# Tuning a minibinder against a Natronolimnobius DUF7344 protein

The target is a DUF7344 domain-containing protein from Natronolimnobius, and the binder is a 68-residue miniprotein with two helices.

Target sequence, possibly one domain of the full protein: MNRTDTVHILASADRQIVLDELLVRNEELAVETLSEIVAARRHKLSPESVTETMVKQAQIRLVHEHLPTLADAGIINVSWSTQTITLCDGENTTRLLETAAELDNWPPADLQEPSRRKH

Starting binder: MNFFEKFPDFYWEFRREYKKQTEKFEELIEKLEEDGSLDSKTLNLIIKILFRREDGYELGIDYFAELA

Predicted starting complex, target first:
Amino acid sequence: MNRTDTVHILASADRQIVLDELLVRNEELAVETLSEIVAARRHKLSPESVTETMVKQAQIRLVHEHLPTLADAGIINVSWSTQTITLCDGENTTRLLETAAELDNWPPADLQEPSRRKH
Amino acid sequence: MNFFEKFPDFYWEFRREYKKQTEKFEELIEKLEEDGSLDSKTLNLIIKILFRREDGYELGIDYFAELA
Repeated sequence: MNRTDTVHILASADRQIVLDELLVRNEELAVETLSEIVAARRHKLSPESVTETMVKQAQIRLVHEHLPTLADAGIINVSWSTQTITLCDGENTTRLLETAAELDNWPPADLQEPSRRKH
Repeated sequence: MNFFEKFPDFYWEFRREYKKQTEKFEELIEKLEEDGSLDSKTLNLIIKILFRREDGYELGIDYFAELA
């Protein structure tokens, strides 16, 4: 994966949010959970303010574009049978994060107040 | 989940053209890197441009999905 490929992967608010959440949580995440997180963070809203439409739109973008993009690049593993995602710990992820460190807009701005959670 | 069945035919053309344009930007960025012109300042300018493109594309996806 060359530096140009990493730039394009990082040129999406949705993809940056997914990467940041996988890095911070360091655990397997459900697609539904990521859709809610992306909706909230992309729109700079608290979870209480996120609409079902925003979550659905985020889910469509994730499933249709972003998860395949990240998986094809070897950055994530996707289990479609369980609809779960993990971060790959490999050379491509390392190279991606090296480029990310050069960017003023990484990591994505956090609109959530600390310790704010919905379960 | 079959989100693709909901999108009108024009959406698939829109998506394909966006991907082709992205490939052309990749070629330009590779040229800048080969020329030694892709320093951190230039990289950050380029990423801002690409971010704006991606935002518009994703809003397009939302709009077409809403029409379905």

The site is mostly helical. On the target, it runs from Arg3 through Ala11 and Ser12, takes in Arg42 and the stretch from Gln57 to His66, and includes Glu102 to Asn105. All structures and binding effects here are computed estimates that would need experiments to confirm.

Each design adds substitutions to the working design, the best so far, and is compared with it.

## Design 1: E33K/D62E

The binder bearing E33K/D62E is predicted to engage the target far less tightly than the starting one. Originally, binder Glu33 and Asp62 form salt bridges with target Arg3 and Arg61, respectively. Lysine reverses one charge and glutamate lengthens the other side chain. Either could upset the pairing, but no reliable pose emerges to show how.

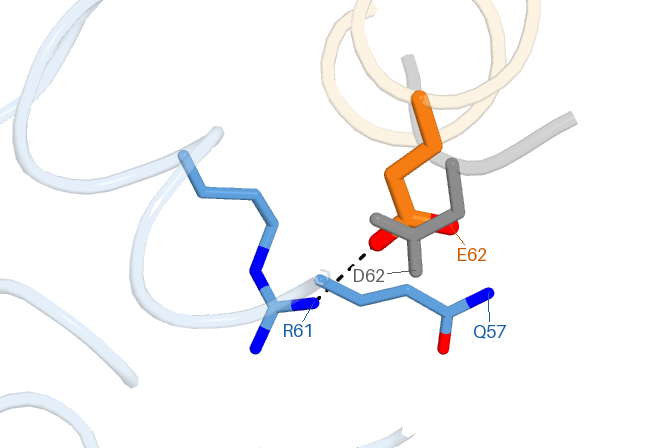
D62E beside target Gln57 and Arg61, with the old side chain gray, the new one orange and target residues blue. In every panel, a dashed line is a polar contact in that particular model; the description keeps to bonds found in a majority of the models.

## Design 2: E26Y/E54W

The E26Y/E54W variant is expected to bind less tightly. In the first helix, Tyr26 keeps glutamate's packing against target Thr4 and His8. In the second, Trp54 gives up a salt bridge to target Arg15 and spreads over Ser12, Glu65 and His66. Binder Glu58 loses its hydrogen bonds to target Ser12 and His66, suggesting that the large ring crowds it.

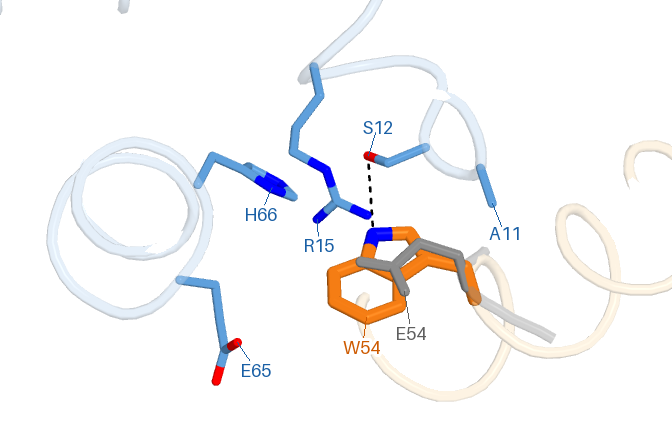
E54W with target Ser12, Arg15, Glu65 and His66.

## Design 3: E54N/E58L

For E54N/E58L, the computed change in binding is a decrease. Binder Asn54 trades the salt bridge with target Arg15 for a hydrogen bond to the Ala11 backbone. Leu58 still rests against target Arg61 and His66, but cannot reproduce glutamate's hydrogen bonds or its salt bridge to Arg42. Losing that polar network is a plausible cost.

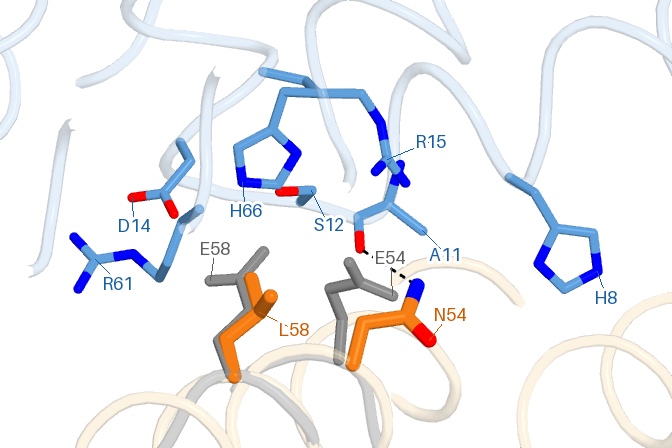
E58L and E54N among target Ala11, Ser12, Arg15, Arg61 and His66.

## Design 4: I29N/Y57Q

I29N/Y57Q makes a much worse binder in the prediction. In the working design, Ile29 lies against target Thr4, while Tyr57 packs against target Glu65 and hydrogen-bonds to it. Both replacements offer less nonpolar surface, but without a trustworthy pose their effects remain unclear.

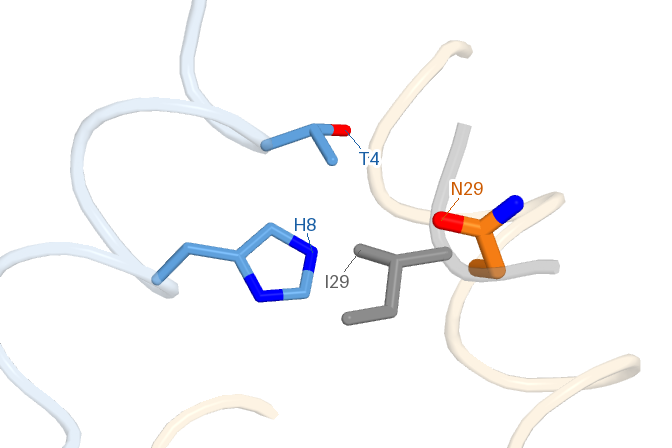
I29N near target Thr4 and His8.

## Design 5: E26R/L38A/L43M/A65G

With E26R/L38A/L43M/A65G, modelled binding weakens. Binder Arg26 gains a salt bridge to target Asp5, but packing thins elsewhere. Ala38 keeps only its backbone hydrogen bond to target Arg3, Met43 leaves target Glu102 and Leu103, and Gly65 hardly reaches target Ile60. One new charge pair apparently cannot cover those losses.

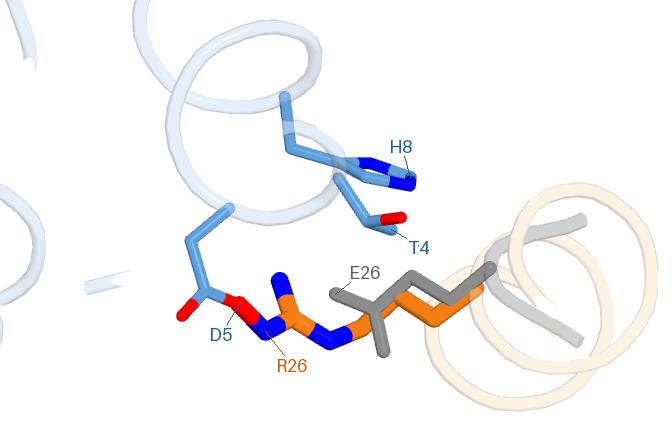
E26R beside target Thr4, Asp5 and His8.

## Design 6: I47W/E54L/Y57Q

The binder bearing I47W/E54L/Y57Q is predicted to hold the target less tightly. Trp47 retains isoleucine's contacts with target Leu10, Ala11 and Leu103 but loses Val7. Leu54 and Gln57 let go of target Arg15 and Glu65, respectively, and only graze Arg42. The binder shifts as a whole, and its Tyr11 loses a hydrogen bond to target His64.

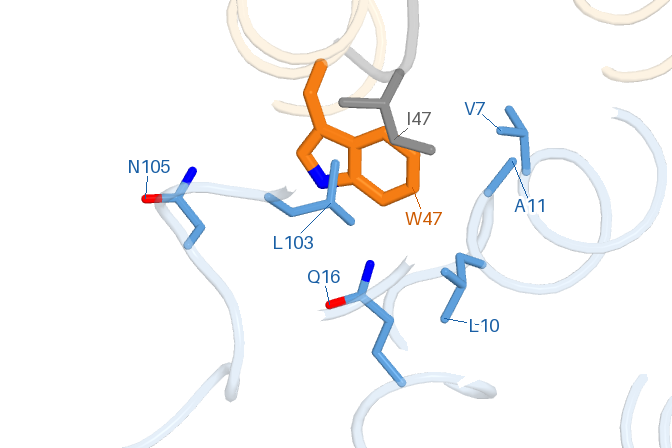
I47W among target Val7, Leu10, Ala11 and Leu103.

## Design 7: Y11R/E30N/F51W/E58N

The Y11R/E30N/F51W/E58N variant is expected to bind far more weakly, and yields no dependable pose. It removes binder Tyr11's ring from target His64 and Glu58's charge from target Arg42. It also enlarges Phe51, which sits against target Ala11 to Ala13, and changes the peripheral Glu30. The four effects cannot be separated.

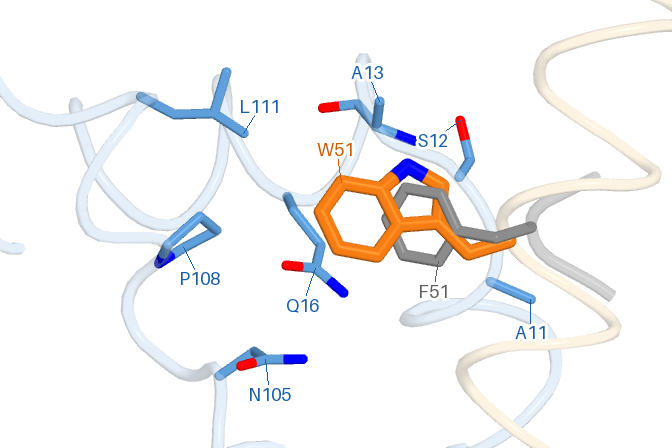
F51W near target Ala11, Ser12, Ala13, Gln16 and Asn105.

## Design 8: K19Y/E26Q/D62Y

For K19Y/E26Q/D62Y, predicted binding goes down. Binder Tyr19 replaces a salt bridge to target Glu65 with a hydrogen bond and packing. Gln26 bonds to the backbone of target Thr4 but no longer packs against His8. Tyr62 keeps target Gln57 and loses Arg61. Two charge pairs are gone, and the neutral replacements may not compensate.

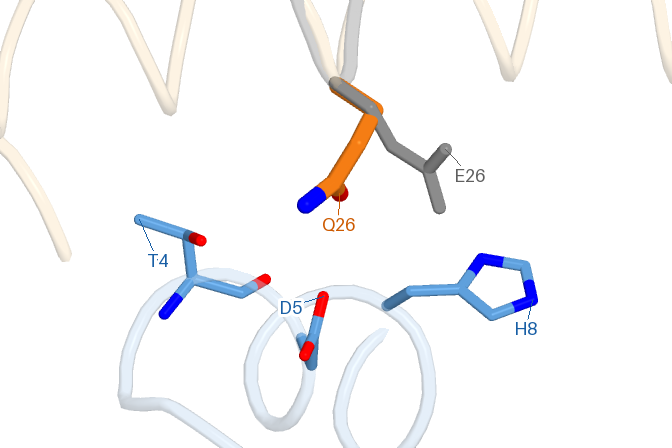
E26Q beside target Thr4, Asp5 and His8.

## Design 9: F4L/E26Y

F4L/E26Y is a better binder by the computed estimate. Leu4, in the binder's opening loop, loses phenylalanine's contact with target His64, which binder Ile61 now touches. Tyr26 covers target Val7 as well as Thr4 and His8, and removes a negative charge near Asp5.

A neutral ring plausibly suits this patch, and the result points toward E54W as the trouble in design 2, although F4L may also contribute. Both substitutions enter the working design.

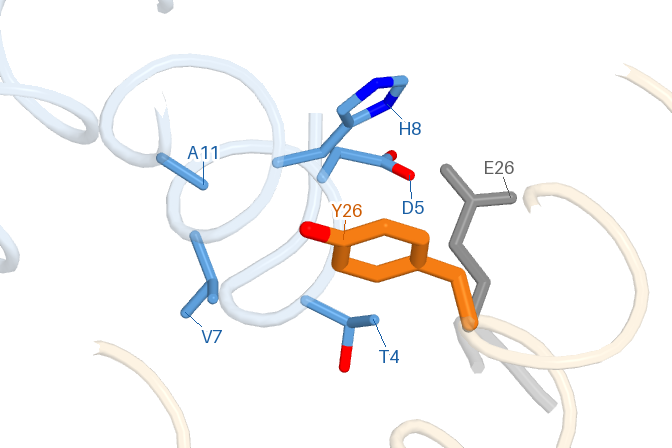
E26Y with target Thr4, Asp5, Val7 and His8.

## Design 10: E5K/Y11D/D39K/E58R

When E5K/Y11D/D39K/E58R is applied, predicted binding weakens sharply. Neither new lysine makes a lasting contact, and binder Asp11 abandons target His64. Arg58 loses glutamate's bonds to target Ser12, Arg42 and His66 while placing a positive charge beside Arg61. The pose shifts, consistent with two anchors being lost together.

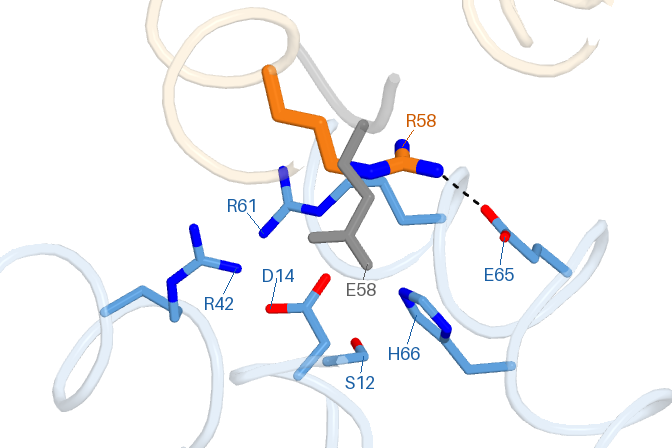
E58R among target Ser12, Arg42, Arg61 and His66.

## Design 11: E5Y/D62N/A65P

The binder bearing E5Y/D62N/A65P is modelled to engage much less tightly. Tyr5 gains packing against target Val63 and His64, but binder Tyr11 loses its hold on that histidine. Asn62 gives up the salt bridge to target Arg61, and Pro65 leaves target Ile60. Proline lacks a backbone NH, so it may also disturb the end of the helix.

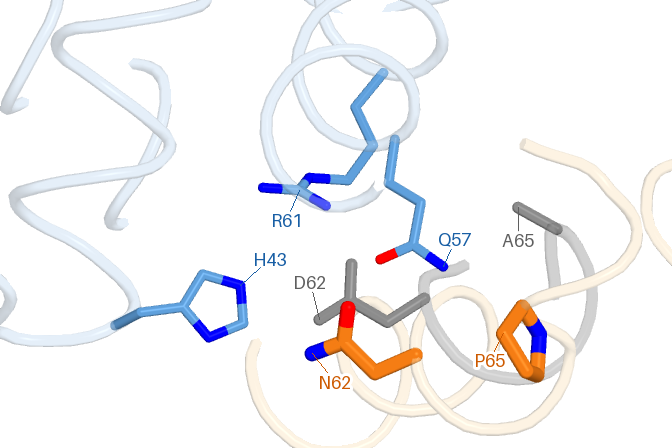
D62N and A65P near target Gln57 and Arg61, with the old binder laid onto the new pose.

## Design 12: M1F/E5D/Y26K/E30R

The M1F/E5D/Y26K/E30R variant is expected to bind less well. Binder Phe1 adds target Val31 and Val63 to methionine's contacts, while position 5 still makes no steady contact. Lys26 pairs with target Asp5 but loses Val7, and Arg30 drops hydrogen bonds to target Asn2 and Thr4. As in design 5, a salt bridge from position 26 seems insufficient.

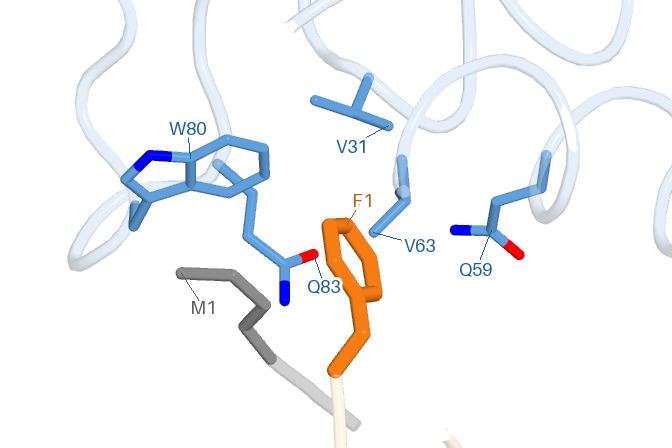
M1F with target Val31, Val63, Trp80 and Gln83.

## Design 13: I47A/D55A/A68I

For I47A/D55A/A68I, the computed change in binding is an increase. Binder Ala47 touches target Val7 in place of Ala11 and Leu103, Ala55 surrenders a salt bridge to target Arg42, and the terminal Ile68 only brushes target Lys56.

These contacts do not readily explain the gain. Smaller side chains might let the second helix settle differently. All three substitutions are carried forward.

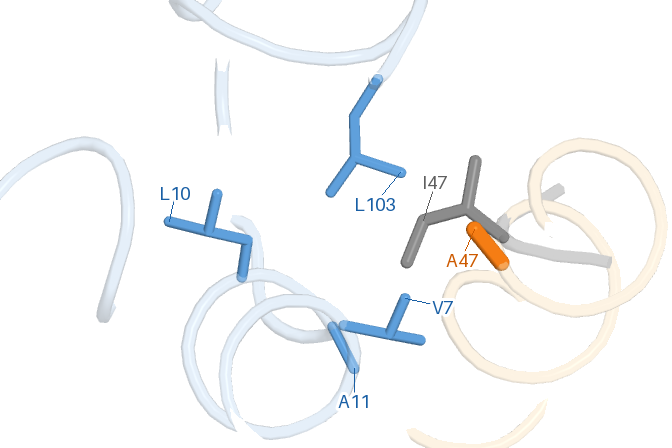
I47A among target Val7, Leu10, Ala11 and Leu103.

## Design 14: Y11D/D62N

Y11D/D62N is predicted to be a far poorer binder. Asp11 offers neither the packing nor the hydrogen bond that tyrosine gives target His64. Asn62 still hydrogen-bonds to target Arg61 but has no charge to pair with it. Each substitution has already appeared in a much weaker design, so both are suspect, though neither is isolated.

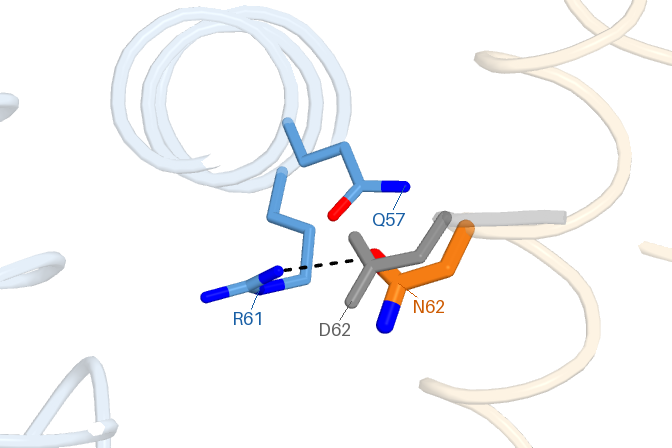
D62N beside target Gln57 and Arg61.

## Design 15: E30R/E54L/A55R

With E30R/E54L/A55R, modelled binding falls steeply, and no credible pose is found. In the working design, Glu30 hydrogen-bonds to target Asn2 and Thr4, and Glu54 pairs with target Arg15. Both glutamates go, while an arginine arrives at binder position 55, near target Arg42. Repulsion from this arginine-rich surface is one possible cause.

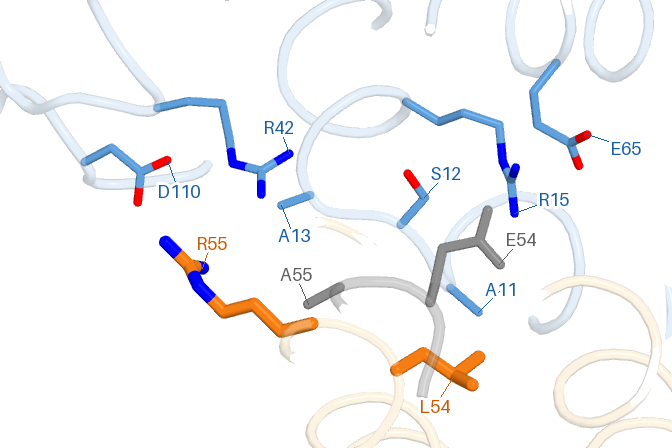
E54L and A55R near target Ala11, Ser12, Arg15 and Arg42.

## Design 16: F7L/T22V/Y26E/F51Q

The binder bearing F7L/T22V/Y26E/F51Q is predicted to engage less tightly. Val22 gains packing against target His8, but three aromatic rings disappear. Leu7 loses target Ile60, Gln51 keeps only Ala11 of the target's Ala11 to Ala13 stretch, and Glu26 leaves target Val7 and His8 while restoring a like charge near Asp5. Reduced nonpolar coverage is a reasonable explanation.

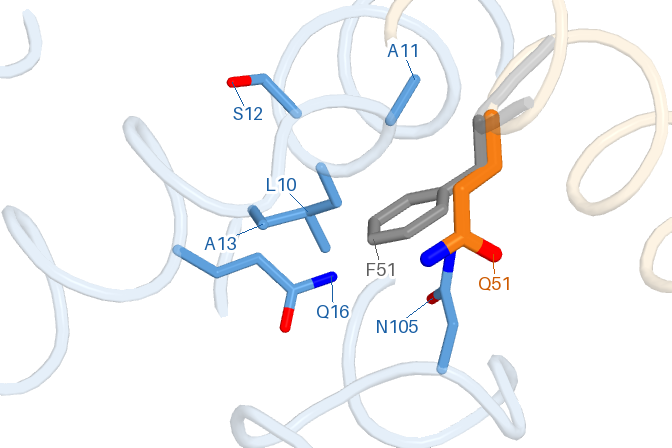
F51Q beside target Ala11, Ser12 and Ala13.

## Design 17: I29V/E30V/E58Y

The I29V/E30V/E58Y variant is expected to bind much more weakly. Both valines touch target Thr4, though Val30 cannot make glutamate's hydrogen bonds. Binder Tyr58 bonds to target Arg15 and His66 but loses Ser12 and the Arg42 salt bridge. Even a well-connected ring appears to be a poor stand-in for this carboxylate.

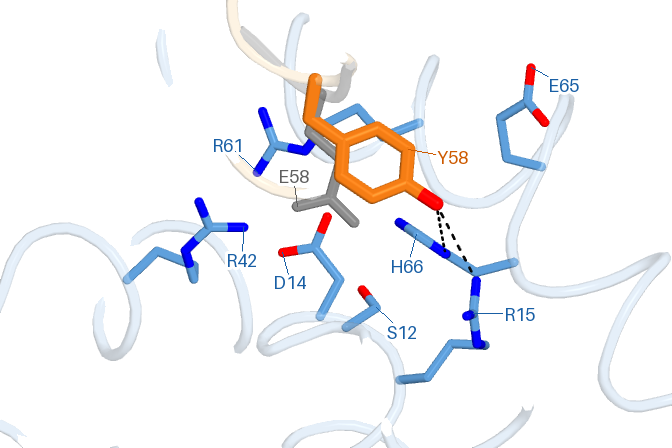
E58Y among target Ser12, Arg15, Arg42 and His66.

## Design 18: I29T/E30S/F51L/E54N

For I29T/E30S/F51L/E54N, predicted binding rises. Binder Thr29 stays against target Thr4. Ser30 gives up hydrogen bonds but removes a negative charge near target Asp5, to which binder Tyr26 now hydrogen-bonds. Leu51 keeps target Ala11 and Ser12, exchanging Ala13 for Asn105.

Asn54 loses the salt bridge to target Arg15, bonds to the Ala11 backbone and removes a like charge near Glu65. Easing repulsion may help, and E54N's presence here suggests that E58L was the liability in design 3. All four substitutions are kept.

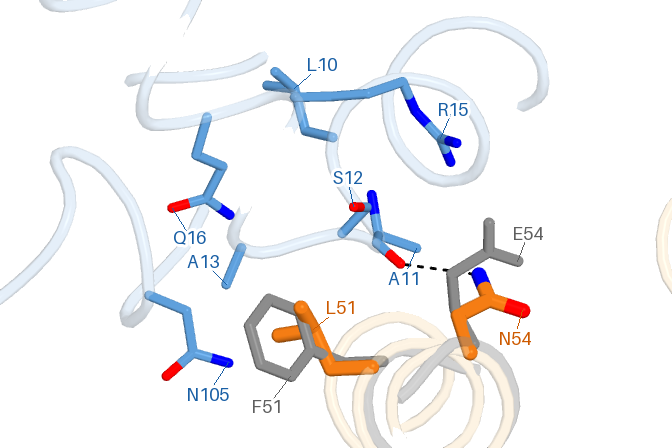
F51L and E54N with target Ala11, Ser12, Arg15 and Asn105.

## The final design

Design 18 is the best overall, with a confidently modelled interface and far better predicted binding than the start. It carries F4L/E26Y/I29T/E30S/I47A/F51L/E54N/D55A/A68I.

Final binder: MNFLEKFPDFYWEFRREYKKQTEKFYELTSKLEEDGSLDSKTLNLIAKILLRRNAGYELGIDYFAELI

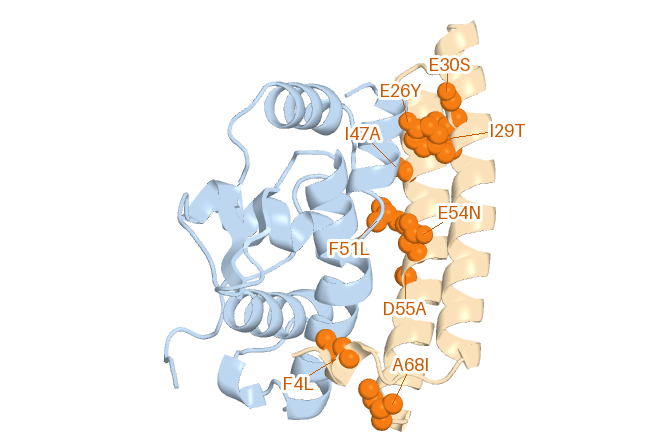
The final complex, with the target pale blue, the binder pale orange and side chains that differ from the start as orange spheres.

## What this target wants

Substitutions always came in groups, so preferences at single positions are inferences. The predictions favor keeping binder Glu58, which links target Ser12, Arg42 and His66, binder Asp62 opposite target Arg61, and binder Tyr11 against target His64. Every design altering one of these fares worse. Binder Glu33 near target Arg3 and Tyr57 against target Glu65 also look worth preserving.

Around the target's first helix, the models favor tyrosine at binder position 26, small neutral residues at 29 and 30, alanine at 47, leucine at 51 and asparagine for the backbone hydrogen bond at 54. Binder Leu38, Leu43 and Leu50 supply further packing, while Ser40 and Asn44 hydrogen-bond to the target's Glu102 to Asp104 segment. Across the site, binder Leu4 and Phe7 cover target Ile60 and His64.

The predictions argue against tryptophan at binder positions 47, 51 and 54, positive charge at 55 or 58, and proline at 65. They do not reward salt bridges for their own sake: those from binder positions 54 and 55 prove dispensable, whereas the acids at 58 and 62 appear central to modelled binding.